User: The target is an ABM domain-containing protein from Comamonas: MVCSAHPRRPGLTEPLNLIVTLQPRAGCLPDVVSTLTTLAQASRQEAGCLRYDVAVGKELVYLFEAWTDRQALAAHEKEAHFVLGVAALNRLCESQRVEFVEWQGPG

The starting nanobody, numbered sequentially along its chain, is: QVQLVESGGGLVQAGGSLRLSCAVSGRTFFVQFSGWFRQAPGKEREFVAGIDWFDGKTYVADSAKGRFTISRDNAKNSVYLQMDSLKPEDTALYYCAAVRYLGGFSYDEESDYDYWGQGTQVTVSS

Here is the predicted structure of the unmutated complex.
């Protein structure tokens, strides 16, 4: 039974798909890529990880993630490799965006 | 793990200006979007303005368009609300709020915000 007239965040379906966009600080693009490559290797070993792909654009770095559910993503965020990787990215990047997405198509 | 602290509220005469500040601390890497909400006595809390931390795109409620400007300073981990041409109707407790993840998120829906400050009072006298 739903008692709230207040909407929850609409549109998040499982599996959860994320696009992360990272803007490296000047001169830090290779270090961002290296950090993400290491993070990706560890993250792909997690039971709930369906995708963890790193892409390098001209000035930005992108990370495409997919997780079975919110519990899997929450578990990922407690892992040592996540905590250490994010600390490194915070020092290496000017800004970042983390966005849940829904792939358009048959899936 | 993210704390938001508002400041800059006070008493001002109609037609005056105030600048509110929201200092963001803790795990700031996860803050993707910040918003200002306000609550007048006896009314529900309502969206005022919001800003995307990555590209700086802003959103302003119709009641505040042309009068309020939201901005951010990534180096200081701070968000600002410049309020000009203040009216008595702007009297409210103003809250800073922030969102960890953007997807499925509506910038004007308070239930979609993950972190909230304690509020700073703005009072506009006629």
């Amino acid at each position: 039974m739903v008692c709230s007239a207040h909407p929850r965040r609409p549109g998040l379906t499982e599996p959860l798909n994320l696009i992360v966009t990272l803007q490296p600080r000047a001169g830090c693009l290779p270090d961002v890529v290296s950090t993400l490559t290491t993070l990706a290797q560890a993250s792909r070993q997690e039971a709930g990880c369906l995708r963890y792909d790193v892409a390098v654009g001209k000035e930005l770095v992108y990370l495409f993630e997919a997780w079975t559910d919110r519990q899997a993503l929450a578990a990922h965020e407690k892992e040592a490799h996540f905590v250490l990787g994010v600390a490194a990215l915070n020092r290496l990047c000017e800004s970042q965006r983390v966005e849940f997405v829904e792939w358009q198509g048959p899936g | 793990q993210v704390q938001l602290v508002e400041s800059g509220g006070g008493l001002v005469q109609a037609g005056g200006s105030l600048r509110l500040s929201c200092a963001v601390s803790g795990r700031t890497f996860f803050v993707q979007f910040s918003g200002w909400f306000r609550q007048a006595p006896g009314k529900e809390r309502e969206f005022v303005a919001g800003i995307d931390w990555f590209d700086g795109k802003t959103y302003v409620a119709d009641s505040a368009k042309g009068r309020f400007t939201i901005s951010r300073d990534n180096a200081k981990n701070s968000v600002y609300l410049q309020m000009d041409s203040l009216k008595p109707e702007d009297t409210a407790l103003y809250y800073c709020a922030a969102v960890r993840y953007l997807g499925g998120f509506s910038y004007d829906e308070e239930s979609d915000y993950d972190y909230w400050g304690q509020g700073t009072q703005v009072t506009v006298s006629s």

Reply: All structures and binding outcomes discussed here come from computational prediction rather than measurement.

User: I need a binder at least as good as the template, meaning the best design so far. Does F54L clear that bar?

Reply: No, it is predicted to fall short. F54, in the binder's CDR2, rests against the target's strand residues T21, S95, Q96 and R97. With leucine, the nanobody has no reliably modelled position on the target. Leucine is still hydrophobic, so this patch probably favors the broad, flat ring.

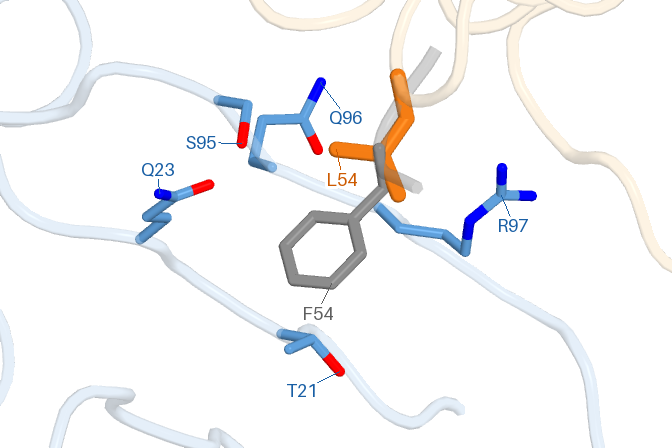
F54L near T21, Q23 and S95 to R97, with the old side chain gray, the new one orange and target residues blue. Throughout, dashed lines are the polar contacts of just the one model drawn; the text counts only contacts that most of the models share.

User: If I introduce E110P, what happens to binding?

Reply: Predicted binding stays put. This CDR3 position makes no lasting contact with the target as either glutamate or proline. The loop appears to tolerate losing a charge and stiffening its backbone here. The template keeps E110.

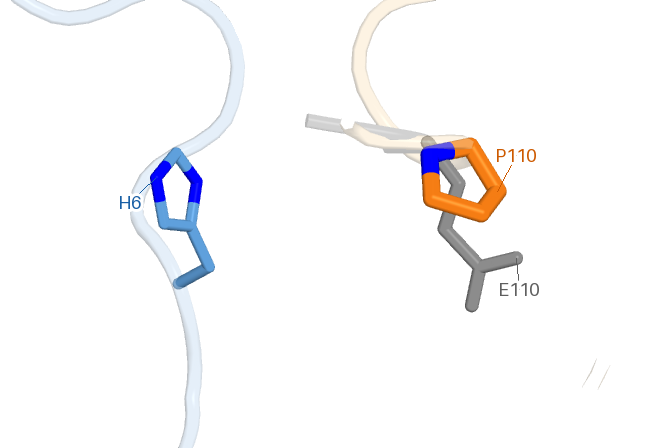
E110P, shown with the target's H6.

User: Is the D112E design worse at binding than the template?

Reply: No, it is predicted to be better, and becomes the template. D112 in CDR3 lies against the target's loop residue R9 and forms hydrogen bonds involving the backbone. Glutamate trades those bonds for a salt bridge with R9, plausibly because its extra carbon brings the charge within reach. The binder's L102 also gains a backbone hydrogen bond with the target's F100.

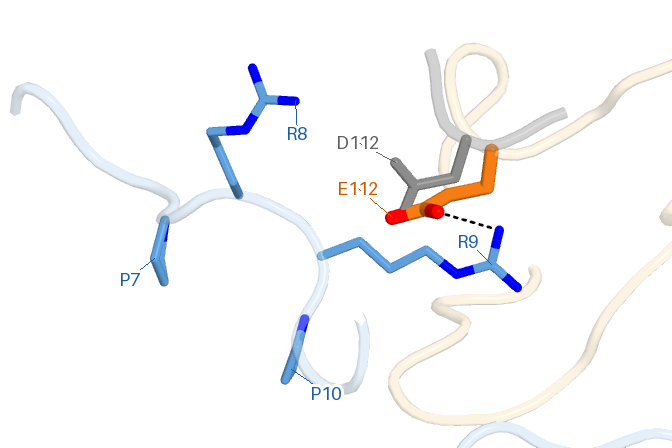
D112E beside the target's P7, R8, R9 and P10.

User: Does Q32Y at least match this new template?

Reply: No, it falls far short in the prediction. Q32 in CDR1 lies along the target's R97 and V98, hydrogen bonding to Q96 and to the backbone of V98. Tyrosine leaves the binding arrangement uncertain. Its rigid ring probably cannot fit where the slim amide meets the strand.

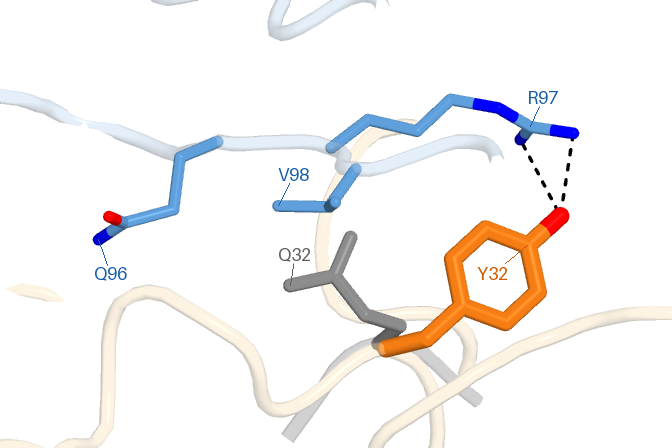
Q32Y with the target's Q96, R97 and V98.

User: What happens to binding with G104F?

Reply: Predicted binding increases greatly. The glycine in CDR3 only grazes the target's P10, whereas phenylalanine settles against G11, L12, F100, V101 and E102. The ring seems to fill a largely hydrophobic site that was unused. The binder's L102 also gains a backbone hydrogen bond to the target's R9, while its D55 loses a salt bridge with R97. F104 joins E112 in the template.

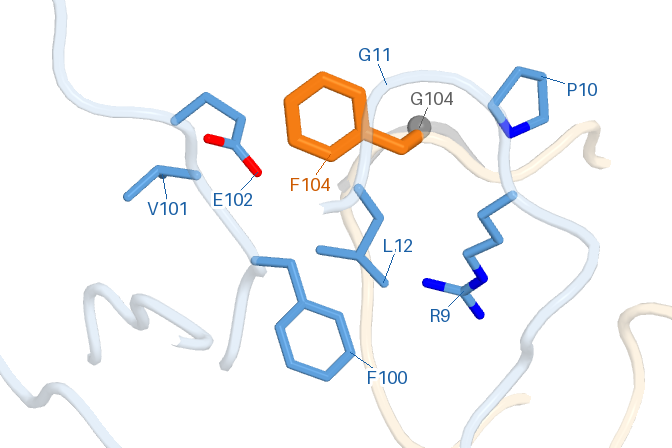
G104F among target residues R9 to L12 and F100 to E102.

User: Is D114N worse than the template?

Reply: No, it is predicted to be equivalent. D114 in CDR3 pairs with the target's R9 in the starting design, but has no persistent contact in the current template, and neither does asparagine. Its charge therefore seems dispensable. The binder's F30 picks up contact with the target's E77, without evident benefit. D114 stays.

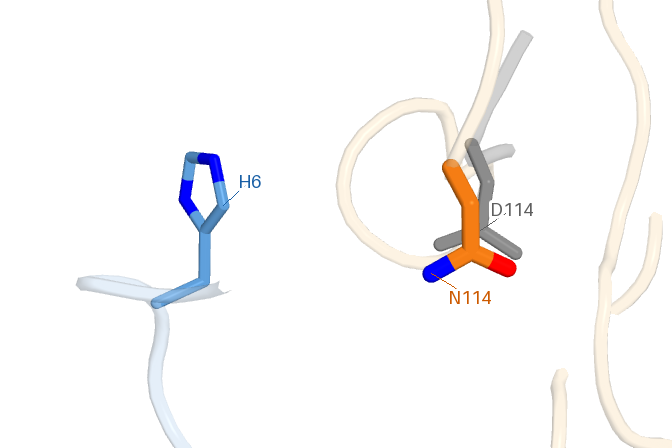
D114N, shown with the target's H6.

User: Does G103K clear the bar set by the template?

Reply: No, it is predicted to miss by a wide margin. The backbone of G103 in CDR3 hydrogen bonds to the target's R9. Lysine loses that bond and only brushes R70 and F100, and the nanobody shifts. The binder's Y101 loses its contacts with R9 and L18, and Q32 no longer rests on V98. New bonds from the binder's T28 and F29 to the target's N90 do not compensate. The loop may need glycine's small size or flexibility here.

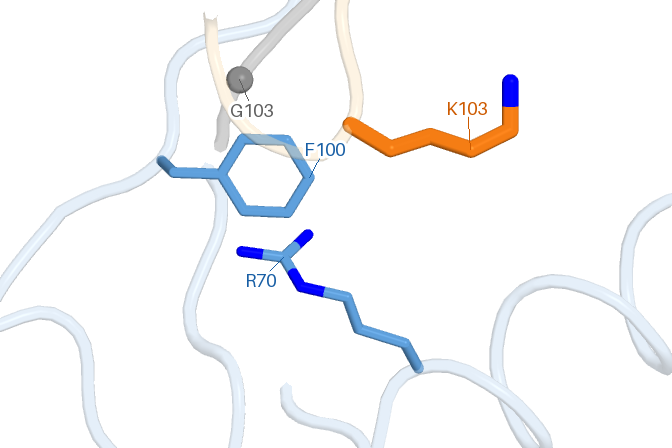
G103K with the target's R70 and F100, the old binder overlaid on the new pose.

User: Suppose I introduce L102I. How does binding respond?

Reply: It is expected to hold steady. L102 in CDR3 lies against the target's R97 and E99 and pairs its backbone with V98 and F100, much like an extra strand in a sheet. Isoleucine, similar in size and well suited to strands, preserves all of this and loses only the backbone bond to R9. The template retains leucine.

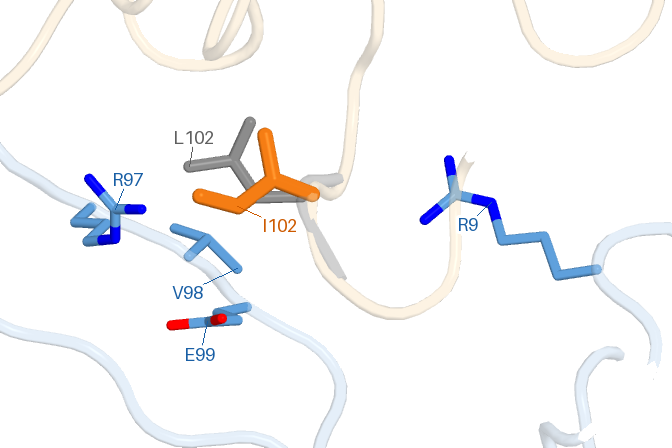
L102I alongside the target's R9, R97, V98 and E99.

User: Does T28R bind worse than the template?

Reply: No, it is predicted to bind better, and R28 is carried forward. The contacts do not explain the gain: T28 in CDR1 only skims the target's N90, and arginine has no consistent partner.

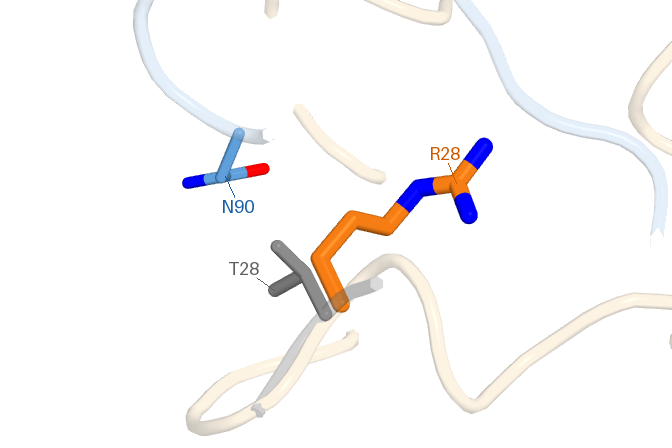
T28R near the target's N90.

User: Is Q32R at least as good as the updated template?

Reply: No, it is predicted to be far worse. Here the binder's Q32 hydrogen bonds to the backbone of the target's Q96 and V98 and lies against R97 and V98. Arginine, like tyrosine, yields no dependable complex. Both are larger than glutamine and lack its amide, suggesting a need for that exact fit. A positive charge beside R97 may add to the problem.

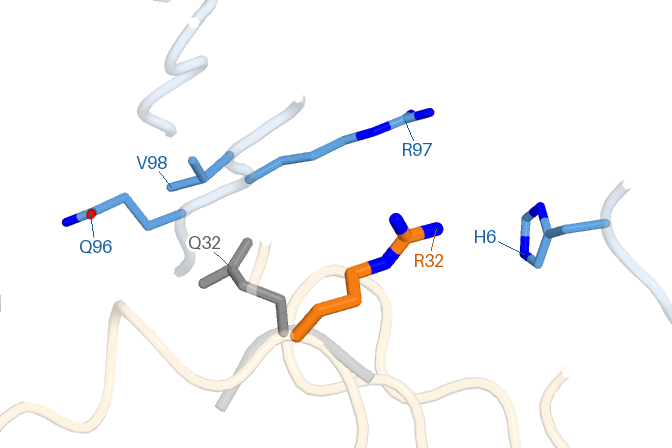
Q32R with the target's H6, Q96, R97 and V98.

User: What does Y101L do to binding?

Reply: Predicted binding drops sharply. Y101 in CDR3 nestles among the target's L18, L73, V98 and F100, hydrogen bonds to E77, and reaches R9 through its backbone. With leucine, no convincing placement emerges. Tyrosine offers both a ring for the hydrophobic pocket and a hydroxyl for the glutamate, and the shorter leucine has neither. The template is unchanged.

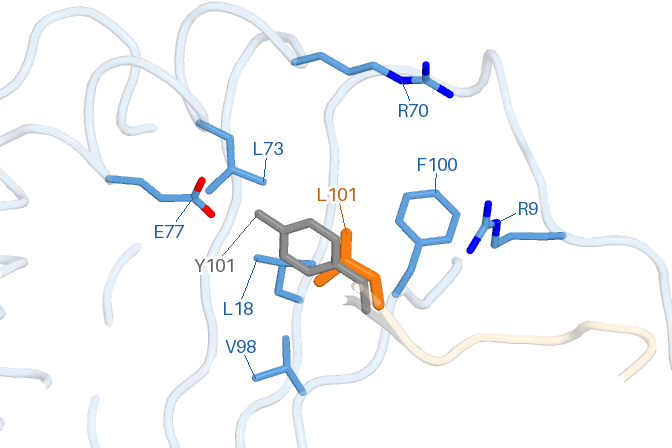
Y101L amid the target's R9, L18, R70, L73, E77, V98 and F100.

User: Is L102F a weaker binder than the template?

Reply: Yes, it is predicted to be much weaker. Phenylalanine keeps leucine's contacts with the target's R97 and E99 and the backbone pairing with V98 and F100. However, binder residues 101, 102 and 103 all lose their backbone bonds to R9, and F104 loses touch with G11. Since isoleucine gives up just the bond at 102 and is tolerated, the likely trouble is that the bulkier ring disturbs its neighbors.

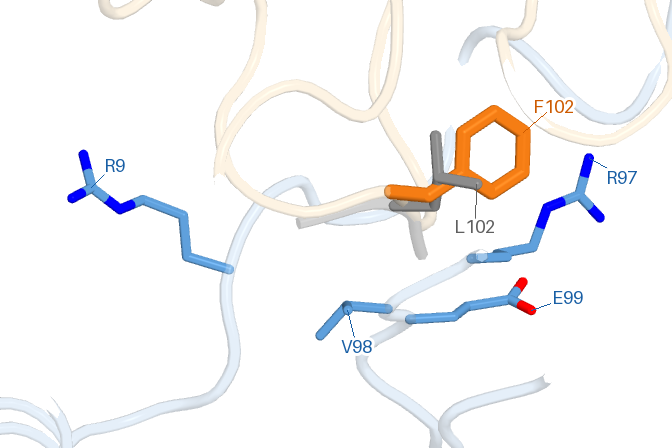
L102F alongside the target's R9, R97, V98 and E99.

User: Does S111A measure up to the template?

Reply: Yes, it is predicted to match it. S111 in CDR3 has only a glancing contact with the target's R8, and alanine has no stable one. The hydroxyl seems to contribute little, and with nothing gained, serine stays.

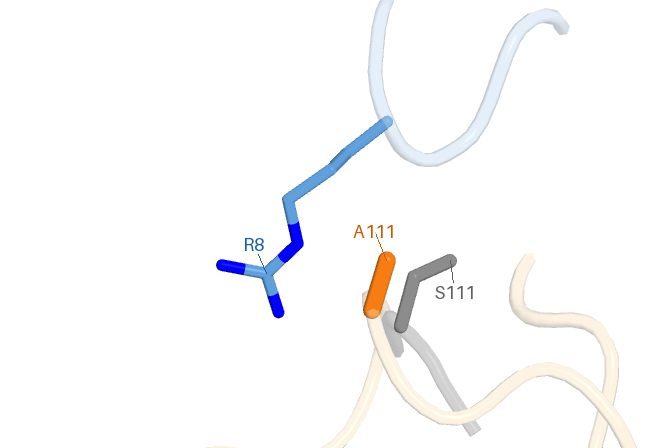
S111A near the target's R8.

User: If I make the Y101A replacement, what happens to binding?

Reply: The prediction shows a large decrease, with no trustworthy bound arrangement. A methyl group can hardly fill tyrosine's place among the target's L18, L73, V98 and F100, and it cannot hydrogen bond to E77. Alanine and leucine each remove both ring and hydroxyl, so neither shows which matters more.

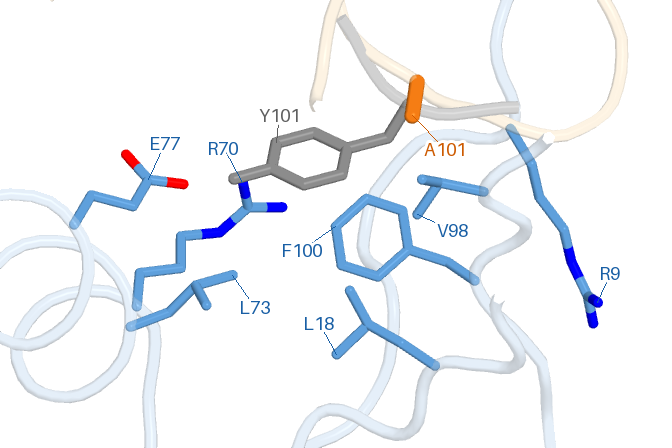
Y101A amid the target's R9, L18, R70, L73, E77, V98 and F100.

User: Is F104G worse than the template?

Reply: Yes, far worse by prediction. Restoring glycine gives up the ring's contacts with the target's G11, L12 and F100 to E102, leaving a light touch on R9 and P10. The binder's L102 and G103 also lose their backbone bonds to R9. This mirrors G104F and suggests that the ring both fills its site and steadies the loop.

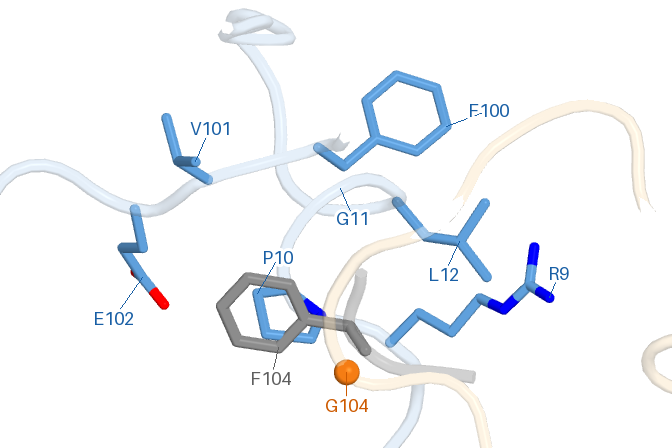
F104G among target residues R9 to L12 and F100 to E102.

User: Does F29L reach the template's level?

Reply: No, it is predicted to fall below it. F29 in CDR1 covers the target's N90, C93, S95 and Q96, where a helix leads into a strand. Leucine keeps most of these, loses C93, and adds contact with L89 and a backbone bond to Q96. The contacts alone do not explain the decline, though the larger ring may cover this surface more snugly.

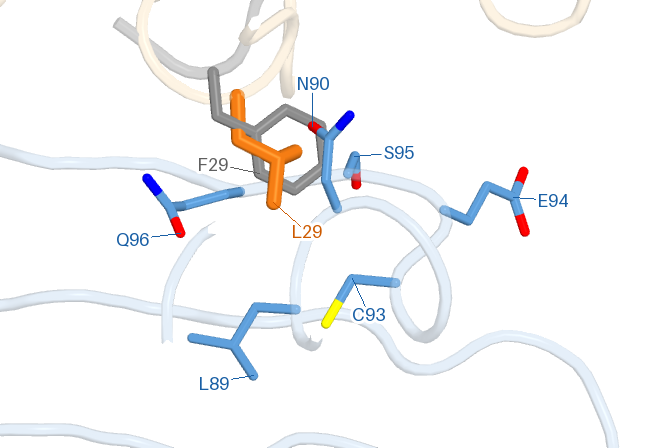
F29L beside the target's L89, N90 and C93 to Q96.

User: How does binding change with F54D?

Reply: It is predicted to decrease greatly, and the nanobody's placement becomes uncertain. Aspartate might seem a natural partner for the target's R97, but it removes the ring lying across T21, S95, Q96 and R97. Leucine's smaller setback fits the idea that this position needs nonpolar surface, preferably aromatic.

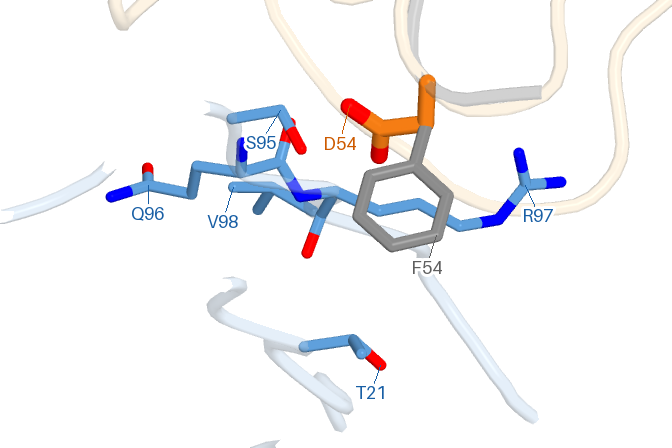
F54D with the target's T21 and S95 to V98, the variant overlaid on the template's pose.

User: Is F30R worse at binding than the template?

Reply: Yes, it is predicted to be much worse. F30 in CDR1 rests on the target's helix residue F82. Arginine abandons that aromatic contact, hydrogen bonds to N90 and the backbone of C93 and E94, and comes close to the like-charged R25. The nanobody shifts: its F29 leaves Q96, and its L102 and G103 lose their bonds to R9. The new polar contacts apparently cannot offset the lost packing and the repulsion.

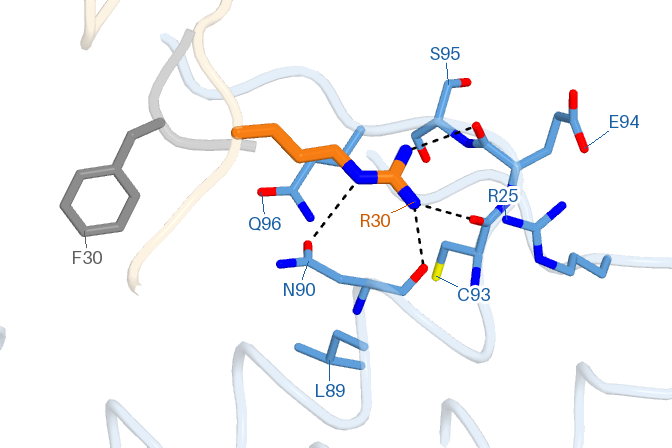
F30R with the target's R25, L89, N90 and C93 to Q96.

User: Which design is best overall?

Reply: It is T28R/G104F/D112E, which has a confidently modelled interface and is predicted to bind far better than the starting nanobody. Its sequence is: QVQLVESGGGLVQAGGSLRLSCAVSGRRFFVQFSGWFRQAPGKEREFVAGIDWFDGKTYVADSAKGRFTISRDNAKNSVYLQMDSLKPEDTALYYCAAVRYLGFFSYDEESEYDYWGQGTQVTVSS

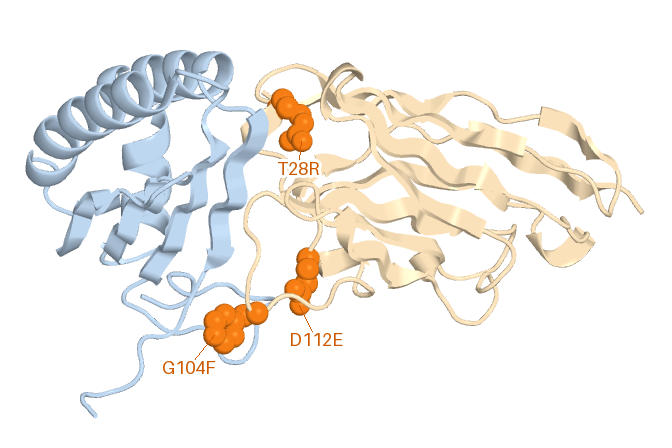
The final complex, with the target pale blue, the binder pale orange and side chains that differ from the start as orange spheres.

User: What does this target want from a binder?

Reply: The predictions favor a binder that grips the target's S95 to F100 strand and its R9 loop, chiefly through CDR3. There they favor tyrosine at 101 for the pocket by L18, L73 and E77, leucine or isoleucine at 102 along the strand, glycine at 103, and phenylalanine at 104 against L12 and F100 to E102. In the other binder loops, they favor phenylalanines at 29, 30 and 54, and glutamine at 32 to bond with the strand's backbone.

Acidic binder residues meet the target's arginines, with E112 preferred over aspartate at R9 and D52 paired with R97. The binder's R100 pairs with the target's E77, although positions 52 and 100 are untested. Arginine at 28 is favored for unclear reasons, while 110, 111 and 114 tolerate the replacements tried.

The predictions argue against shrinking the aromatic anchors, putting charges at 30 or 54, and adding bulk at 32, 102 or 103.